# A helical minibinder against a bacterial PIN domain protein

The target is a bacterial PIN domain-containing protein: MRDVRELFVDTNVLIYATNELSVWYPSATKSLQTARQLGIDLILSPQILREYLAAATRLSISGSGLSVPKILENFHTFQAEFRLVEDNRLVLKTLGDLLEKISVSGKQIHDANLVATMLTHGIRHLLTHNTGDFTRFSAFITVLPLEVIENEP

The starting design is a 94-residue minibinder: SLGPKKLKNLILKHVKKDKKFKKIYDHYSAKLKKLKKKKKKLEVFNVFKVEFLEELEKKKSKDYDKVEKLLDKFNEDNVDDFVEILKKIGKELQ

This is the structural model for those sequences.
């Protein structure tokens, strides 16, 4: 953790950090707070923000989430509080190179694009609750569960 | 019907063998036991349902569809039956 300067934040962390009823809310909020206290830059991309909107509005419709106005407020807050990196042609090239090395299909392409975004911008650490989804990318990035960061001194 | 007993046994099975399921159970059983209003209980139940099903999906559990169908039967009128299921699970974990 002492060498981590930049931390890419996965969508599920944002979902949990904004839902006080969630069992993962304390861990998600503390992980983000601890990372900031350590001076770590928290990083998002347009893909993560779109995924947040999709997941949060789906939860809203099902009666288990926030109102749409609150979701939009959070969406704007994330843009103000996190550094956004670009999803550009260099990311697409990196994605193509990555897919030559790792077998992925269907919805897994979105995880590959997340990793391609990280690699393009030199970001090597990912904060996620779903560490198993990124096992196939372990040669390229370090995947950190909520428990690791929230428990840093 | 056998539905409530089947749901209890499915939840208990996963709670006994996995720390994430145990944390989900502990959190929501504690919250639901303290609530009095059915509308508030249903709100909390819906978060439990989403997060329990998410964990089943991530573990690629064959129980996903069955648990989803059983959880989908709860509404504001019968949410106390779900709270009772969680209490029975708690007794079996002791």

The site centers on a target loop, L21, S22 and V23, flanked by the helical residues Y16 and W24. Target L59 and S64 form one edge, and the stretch from H129 to D133 forms another. Binder helix 2 lies against target L21 to W24, while helix 3 runs across the site from S64 to D133.

All structures and binding effects described here are computed, not measured in a laboratory. Each variant is built on and compared with the template, the best design so far.

## Helix 3 across the site

Replacing binder E54 with tryptophan (E54W) puts the variant far behind in the prediction. The glutamate hydrogen-bonds to target Y16, whereas the tryptophan rests against target I15 without that bond. A large ring is probably a poor fit for this polar position.

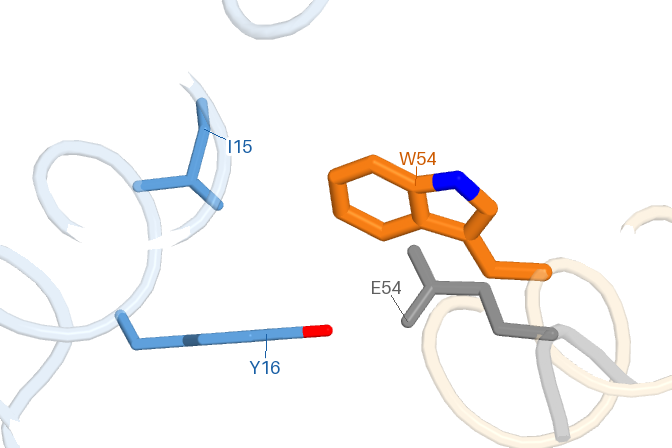
E54W beside target I15 and Y16, with the old side chain in gray, the new one in orange and target residues in blue. Each close-up shows one of several predicted models, with close polar atoms joined by dashes; a bond that most other predictions lack is treated as absent in the text.

With N46S, predicted binding is essentially unchanged. Asparagine and serine both touch target S64, so the smaller polar side chain seems to serve equally well. The template keeps N46.

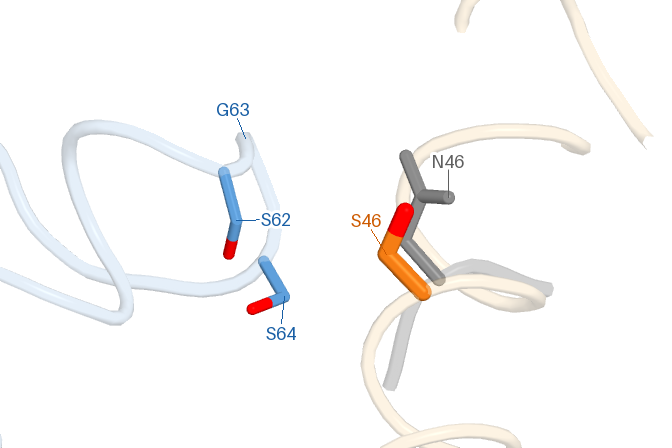
N46S near target S62, G63 and S64.

E51Q sharply reduces predicted binding. Like the glutamate, the glutamine sits against target S22 and hydrogen-bonds to it and to the backbone of target V23. Elsewhere, binder K23 loses touch with V23. These contacts hardly explain so large a drop. One possibility is that the loop prefers a charged carboxylate, a stronger hydrogen-bond acceptor than a neutral amide.

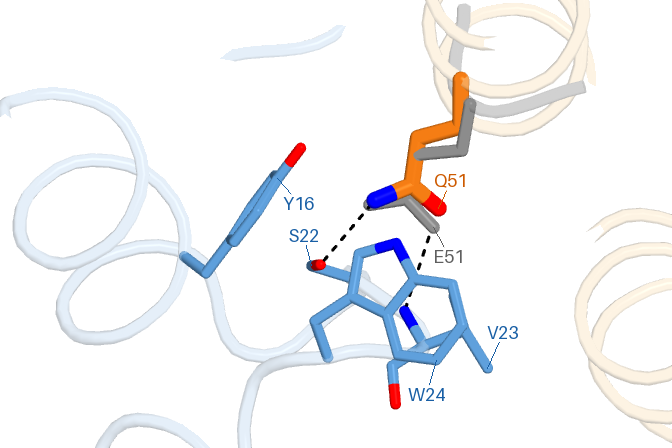
E51Q with target Y16, S22, V23 and W24.

The pair K20F and E51Y also comes out far behind in the prediction. Binder F20 keeps the lysine's contact with target W24 and reaches H129. Binder Y51 leans on target Y16 and S22 but makes none of the glutamate's hydrogen bonds. Binder H27 also lets go of the target's L21 backbone and S22, and binder K23 leaves V23. Given the E51Q result, position 51 is the likelier cause, although the replacements are not separated here.

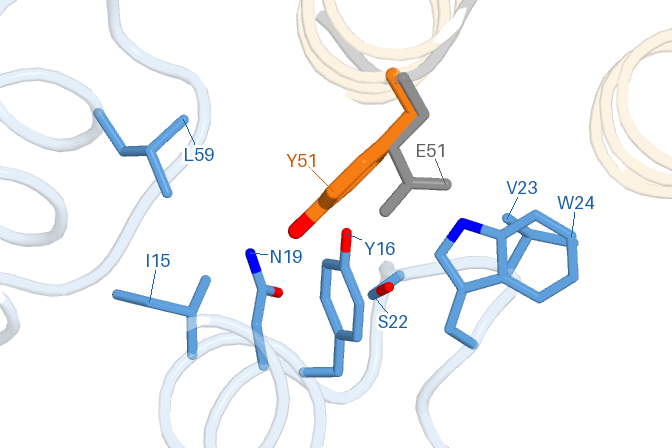
E51Y among target Y16, S22, V23 and W24.

K58Q improves predicted binding and becomes the template. The binder side chain stays against target N130, but its salt bridge with D133 becomes a hydrogen bond. Farther along the helix, binder E43 gains a backbone-mediated hydrogen bond with target S64 as N46 loses its contact there. The shorter, neutral amide, able to both donate and accept hydrogen bonds, may suit this polar edge better than a flexible cation.

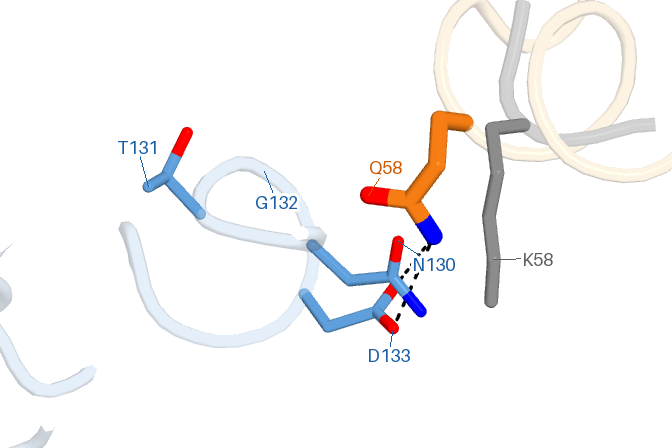
K58Q beside target N130, T131, G132 and D133.

Reversing a charge with E43K leaves the prediction about level. The lysine still touches target L21 but gives up the glutamate's contact and hydrogen bond with S64. Binder N46 and V47 meet S64 instead, which may compensate. E43 stays.

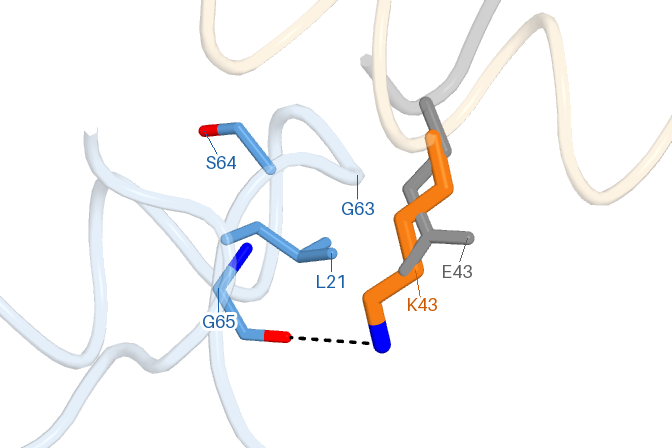
E43K near target L21, G63 and S64.

## Both helices around the L21 to W24 segment

Together, K20N and K31L come out ahead in the prediction, and both enter the template. Binder N20 stays against target W24 but drops the contact that K20 has with H129 in the preceding template. Binder E55 now hydrogen-bonds to that histidine. At binder position 31, leucine only grazes target L21, as lysine does. The shorter N20 may leave room for E55, but neither replacement can be credited alone.

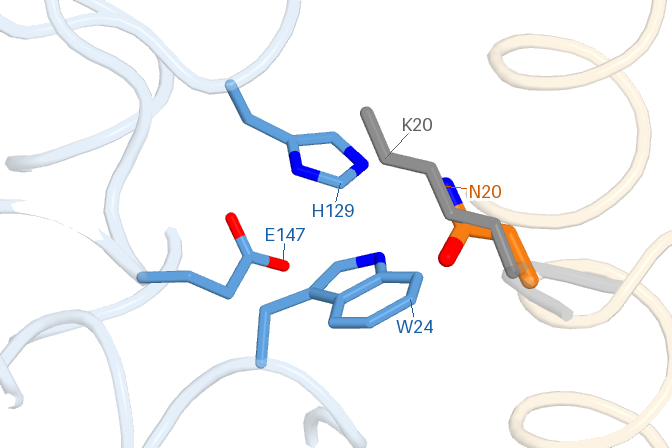
K20N with target W24, H129 and E147.

Predicted binding improves with Y28F, S29A and E54N, and all three are carried forward. Without its hydroxyl, binder residue 28 loses its hydrogen bonds to the backbone of target L21 and V23 and only brushes those residues. Position 29 has no lasting target contact as serine or alanine, though alanine generally favors a helix. Binder N54 trades the hydrogen bond to target Y16 for one to N130.

The gain cannot be assigned to one replacement, but the lost bonds are evidently dispensable in this combination. That suggests E54W suffers from its bulk or lack of a polar partner more than from losing Y16 specifically.

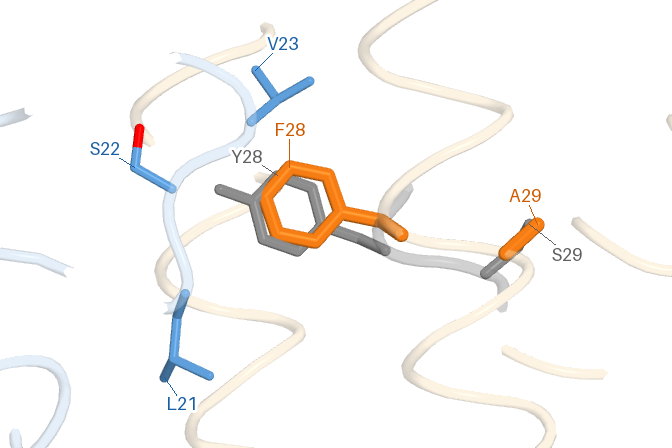
Y28F and S29A near target L21, S22 and V23.

V47R comes out behind in the prediction. The binder's valine touches only target L21. Arginine keeps that contact, extends to N19 and L59, and hydrogen-bonds to the S64 backbone, while binder V50 also meets L59. The added contacts may not repay the cost of confining a long, charged side chain between leucines.

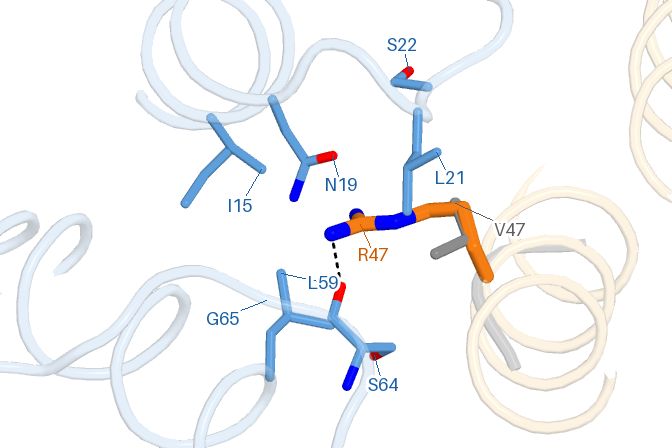
V47R among target N19, L21, L59 and S64.

Combining I24Q with F28D reduces predicted binding. Binder residue 24 shifts from target W24 to V23, and D28 makes only a glancing contact with L21. Binder H27 loses its hydrogen bond to the target's L21 backbone and its contact with S22, and binder E43 comes off L21. Both replacements put polar groups beside a largely hydrophobic patch, which may unsettle helix 2.

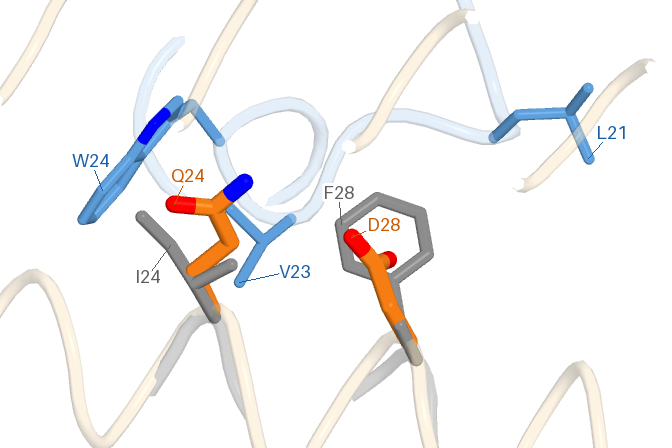
I24Q and F28D facing target L21, V23 and W24.

The variant with H27Y, E43D and E51Q falls far behind in the prediction. Binder Y27 keeps the hydrogen bond to the target's L21 backbone and the contact with V23, but lies against L21 instead of S22. The shorter D43 leaves target L21 and only skims G63 and S64. Binder Q51 reproduces the glutamate's contacts.

Elsewhere, binder K23 gains target V23, V44 loses L21, and Q58 loses hydrogen bonds to G132 and D133. Since E51Q alone causes a large predicted drop, it could account for this one, leaving the other replacements hard to judge.

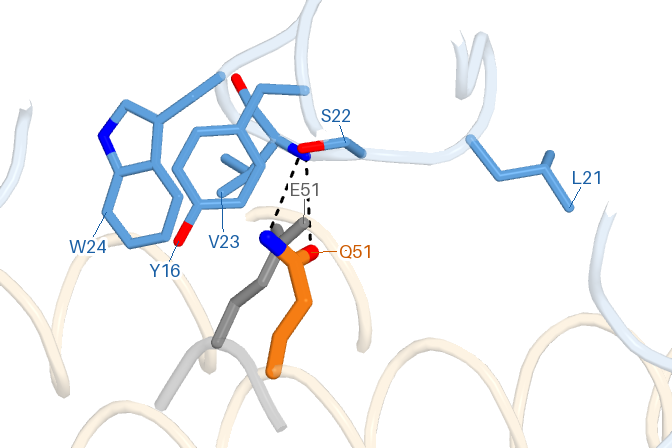
E51Q with target Y16 and the L21 to W24 segment.

Predicted binding is reduced by H27F, F28Y and E43K together. Binder F27 still covers target S22 and V23, but its ring cannot hydrogen-bond to the L21 backbone. Y28 regains the tyrosine's original bonds to the loop, and K43 moves from target L21 and S64 to G63. Binder V44 loses L21, while E51 gives up its bond to the V23 backbone and its packing against S22, gaining bonds to target Y16 and W24.

E43K alone is neutral in an earlier template, so suspicion falls on the two ring replacements and the rearrangement around E51.

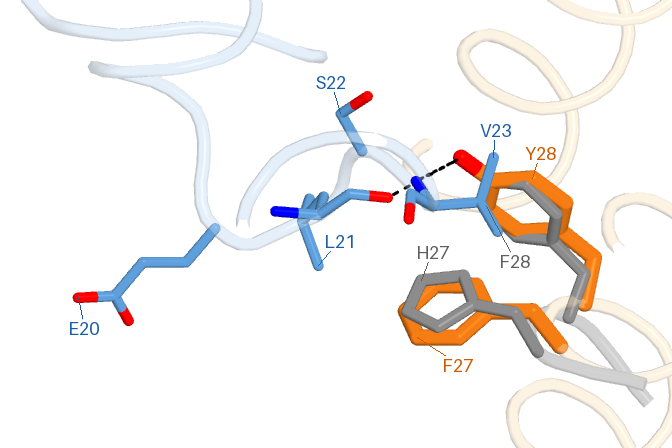
H27F and F28Y beside target L21, S22 and V23.

## The H129 to D133 stretch and E147

K19E makes no appreciable difference to predicted binding. The binder's lysine forms a salt bridge with target E147, and the glutamate has no persistent partner. This ion pair apparently contributes little, perhaps because water competes for it. K19 is retained.

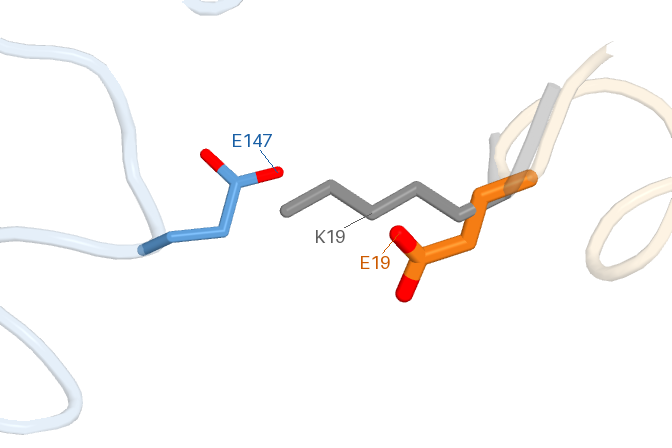
K19E near target E147.

With P4E and Q58K, the variant comes out behind in the prediction. Binder position 4, in helix 1, makes no stable target contact either way. In this template, Q58 lies against target N130 and hydrogen-bonds to D133 and the backbone of T131 and G132. Lysine exchanges all of this for a bond to the H129 backbone.

Binder N54 and E55 also lose their bonds to target N130 and H129, while N46 gains contact with G63 and S64, and V47 with S64. Disruption around position 58 is the likely cause, in keeping with the earlier predicted gain from K58Q.

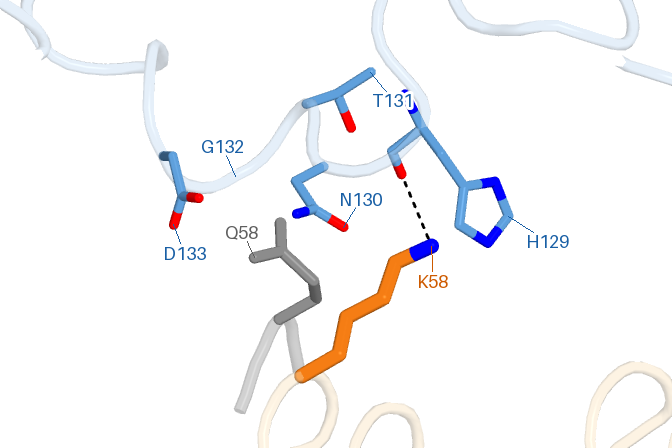
Q58K along target H129 to D133.

Predicted binding holds steady with N20L. Both binder side chains rest on target W24, and E55 gains some packing against H129. The position seems indifferent to polarity at this size, and N20 stays.

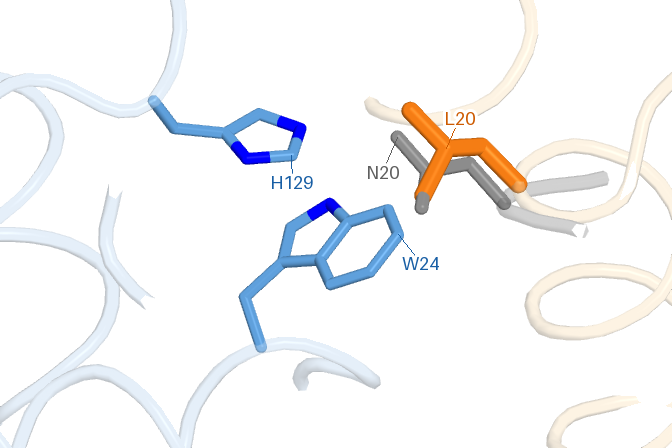
N20L beside target W24 and H129.

## Helix 2 against V23 and W24

K23Y with H27K lands far behind in the prediction. In the template, binder K23 lies on target W24, and H27 covers S22 and V23 while bonding to the L21 backbone. The variant cannot be placed on the target with confidence, so its contacts are unknown. Losing the histidine ring may matter, but so may the added bulk at position 23.

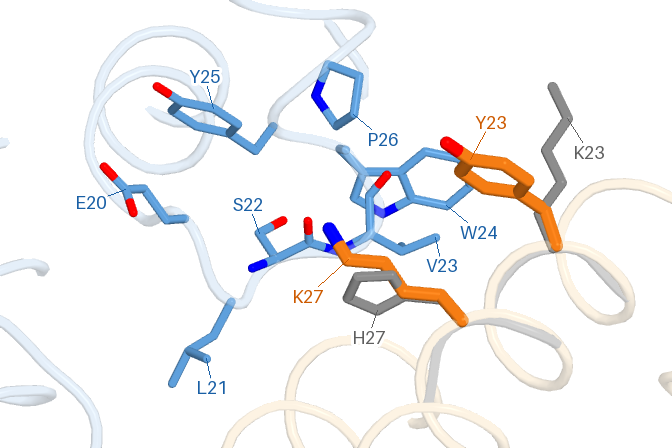
K23Y and H27K, with the variant overlaid on the earlier design's pose, near target L21 to W24.

## Helix 3 and the loop beyond it

K60E leaves predicted binding much as it is. This binder loop lysine only grazes target G132, and the glutamate makes no sustained contact, so the charge here appears unimportant. The template keeps K60.

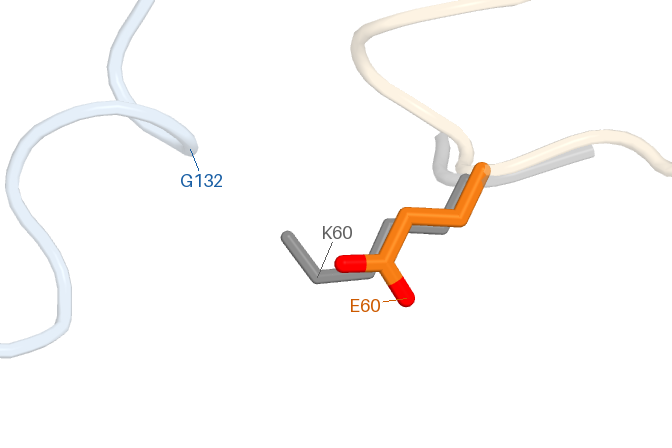
K60E near target G132.

V47L, E55D and K60R together come out about even in the prediction and are not adopted. Binder L47 touches target L21 as valine does. D55 keeps the hydrogen bond to target H129 and also sits against it, and R60 bonds to the G132 backbone. Binder Q58 adds a bond to the D133 backbone, but E43 and V44 lose L21, with E43 gaining G63. These conservative replacements appear tolerated, though gains and losses could be cancelling.

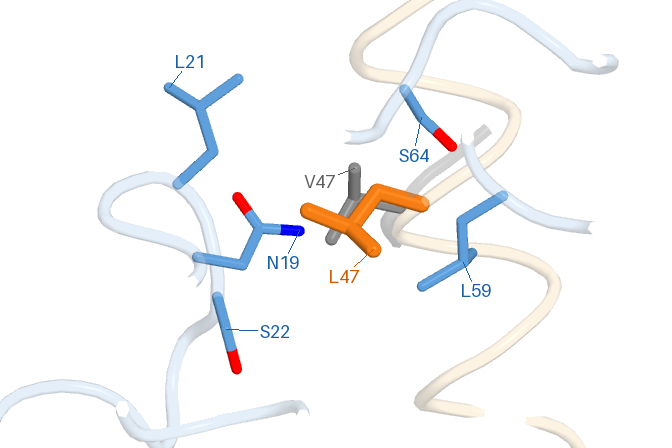
V47L among target N19, L21, L59 and S64.

## The resulting design

The best design carries K20N, Y28F, S29A, K31L, E54N and K58Q. It comes out far ahead of the start in the prediction, and its interface is modelled with confidence.

Its sequence is: SLGPKKLKNLILKHVKKDKNFKKIYDHFAALLKKLKKKKKKLEVFNVFKVEFLNELEQKKSKDYDKVEKLLDKFNEDNVDDFVEILKKIGKELQ

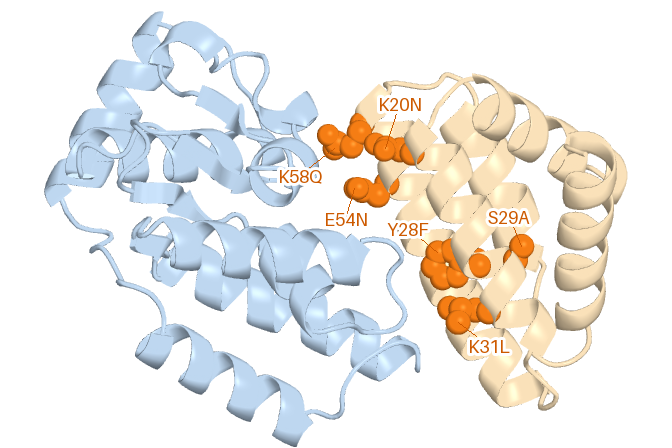
The final complex, with the target in pale blue, the binder in pale orange and side chains that differ from the start as orange spheres.

## What this target wants from a binder

At the target's L21 to W24 segment, the predictions favor glutamate at binder position 51, hydrogen-bonded to S22 and the V23 backbone. Even glutamine is a poor substitute. They also favor keeping binder H27, whose ring combines packing with a bond to the L21 backbone, along with hydrophobic I24 and F28, although these positions are only tested in combinations. Target L21 is best met by a compact aliphatic side chain, valine or probably leucine, at binder position 47.

Along target H129 to D133, the predictions favor polar hydrogen-bonding partners. The clearest case is glutamine at binder position 58, accompanied by asparagine at 54 and an acidic residue at 55. Binder positions 19, 20, 43, 46 and 60 tolerate the single replacements tried.

The predictions argue against removing the carboxylate at binder position 51, placing tryptophan at 54, arginine at 47 or lysine at 58, making 24 and 28 polar together, and combining K23Y with H27K. An extra contact or salt bridge does not by itself improve predicted binding; the side chain also has to suit its surroundings.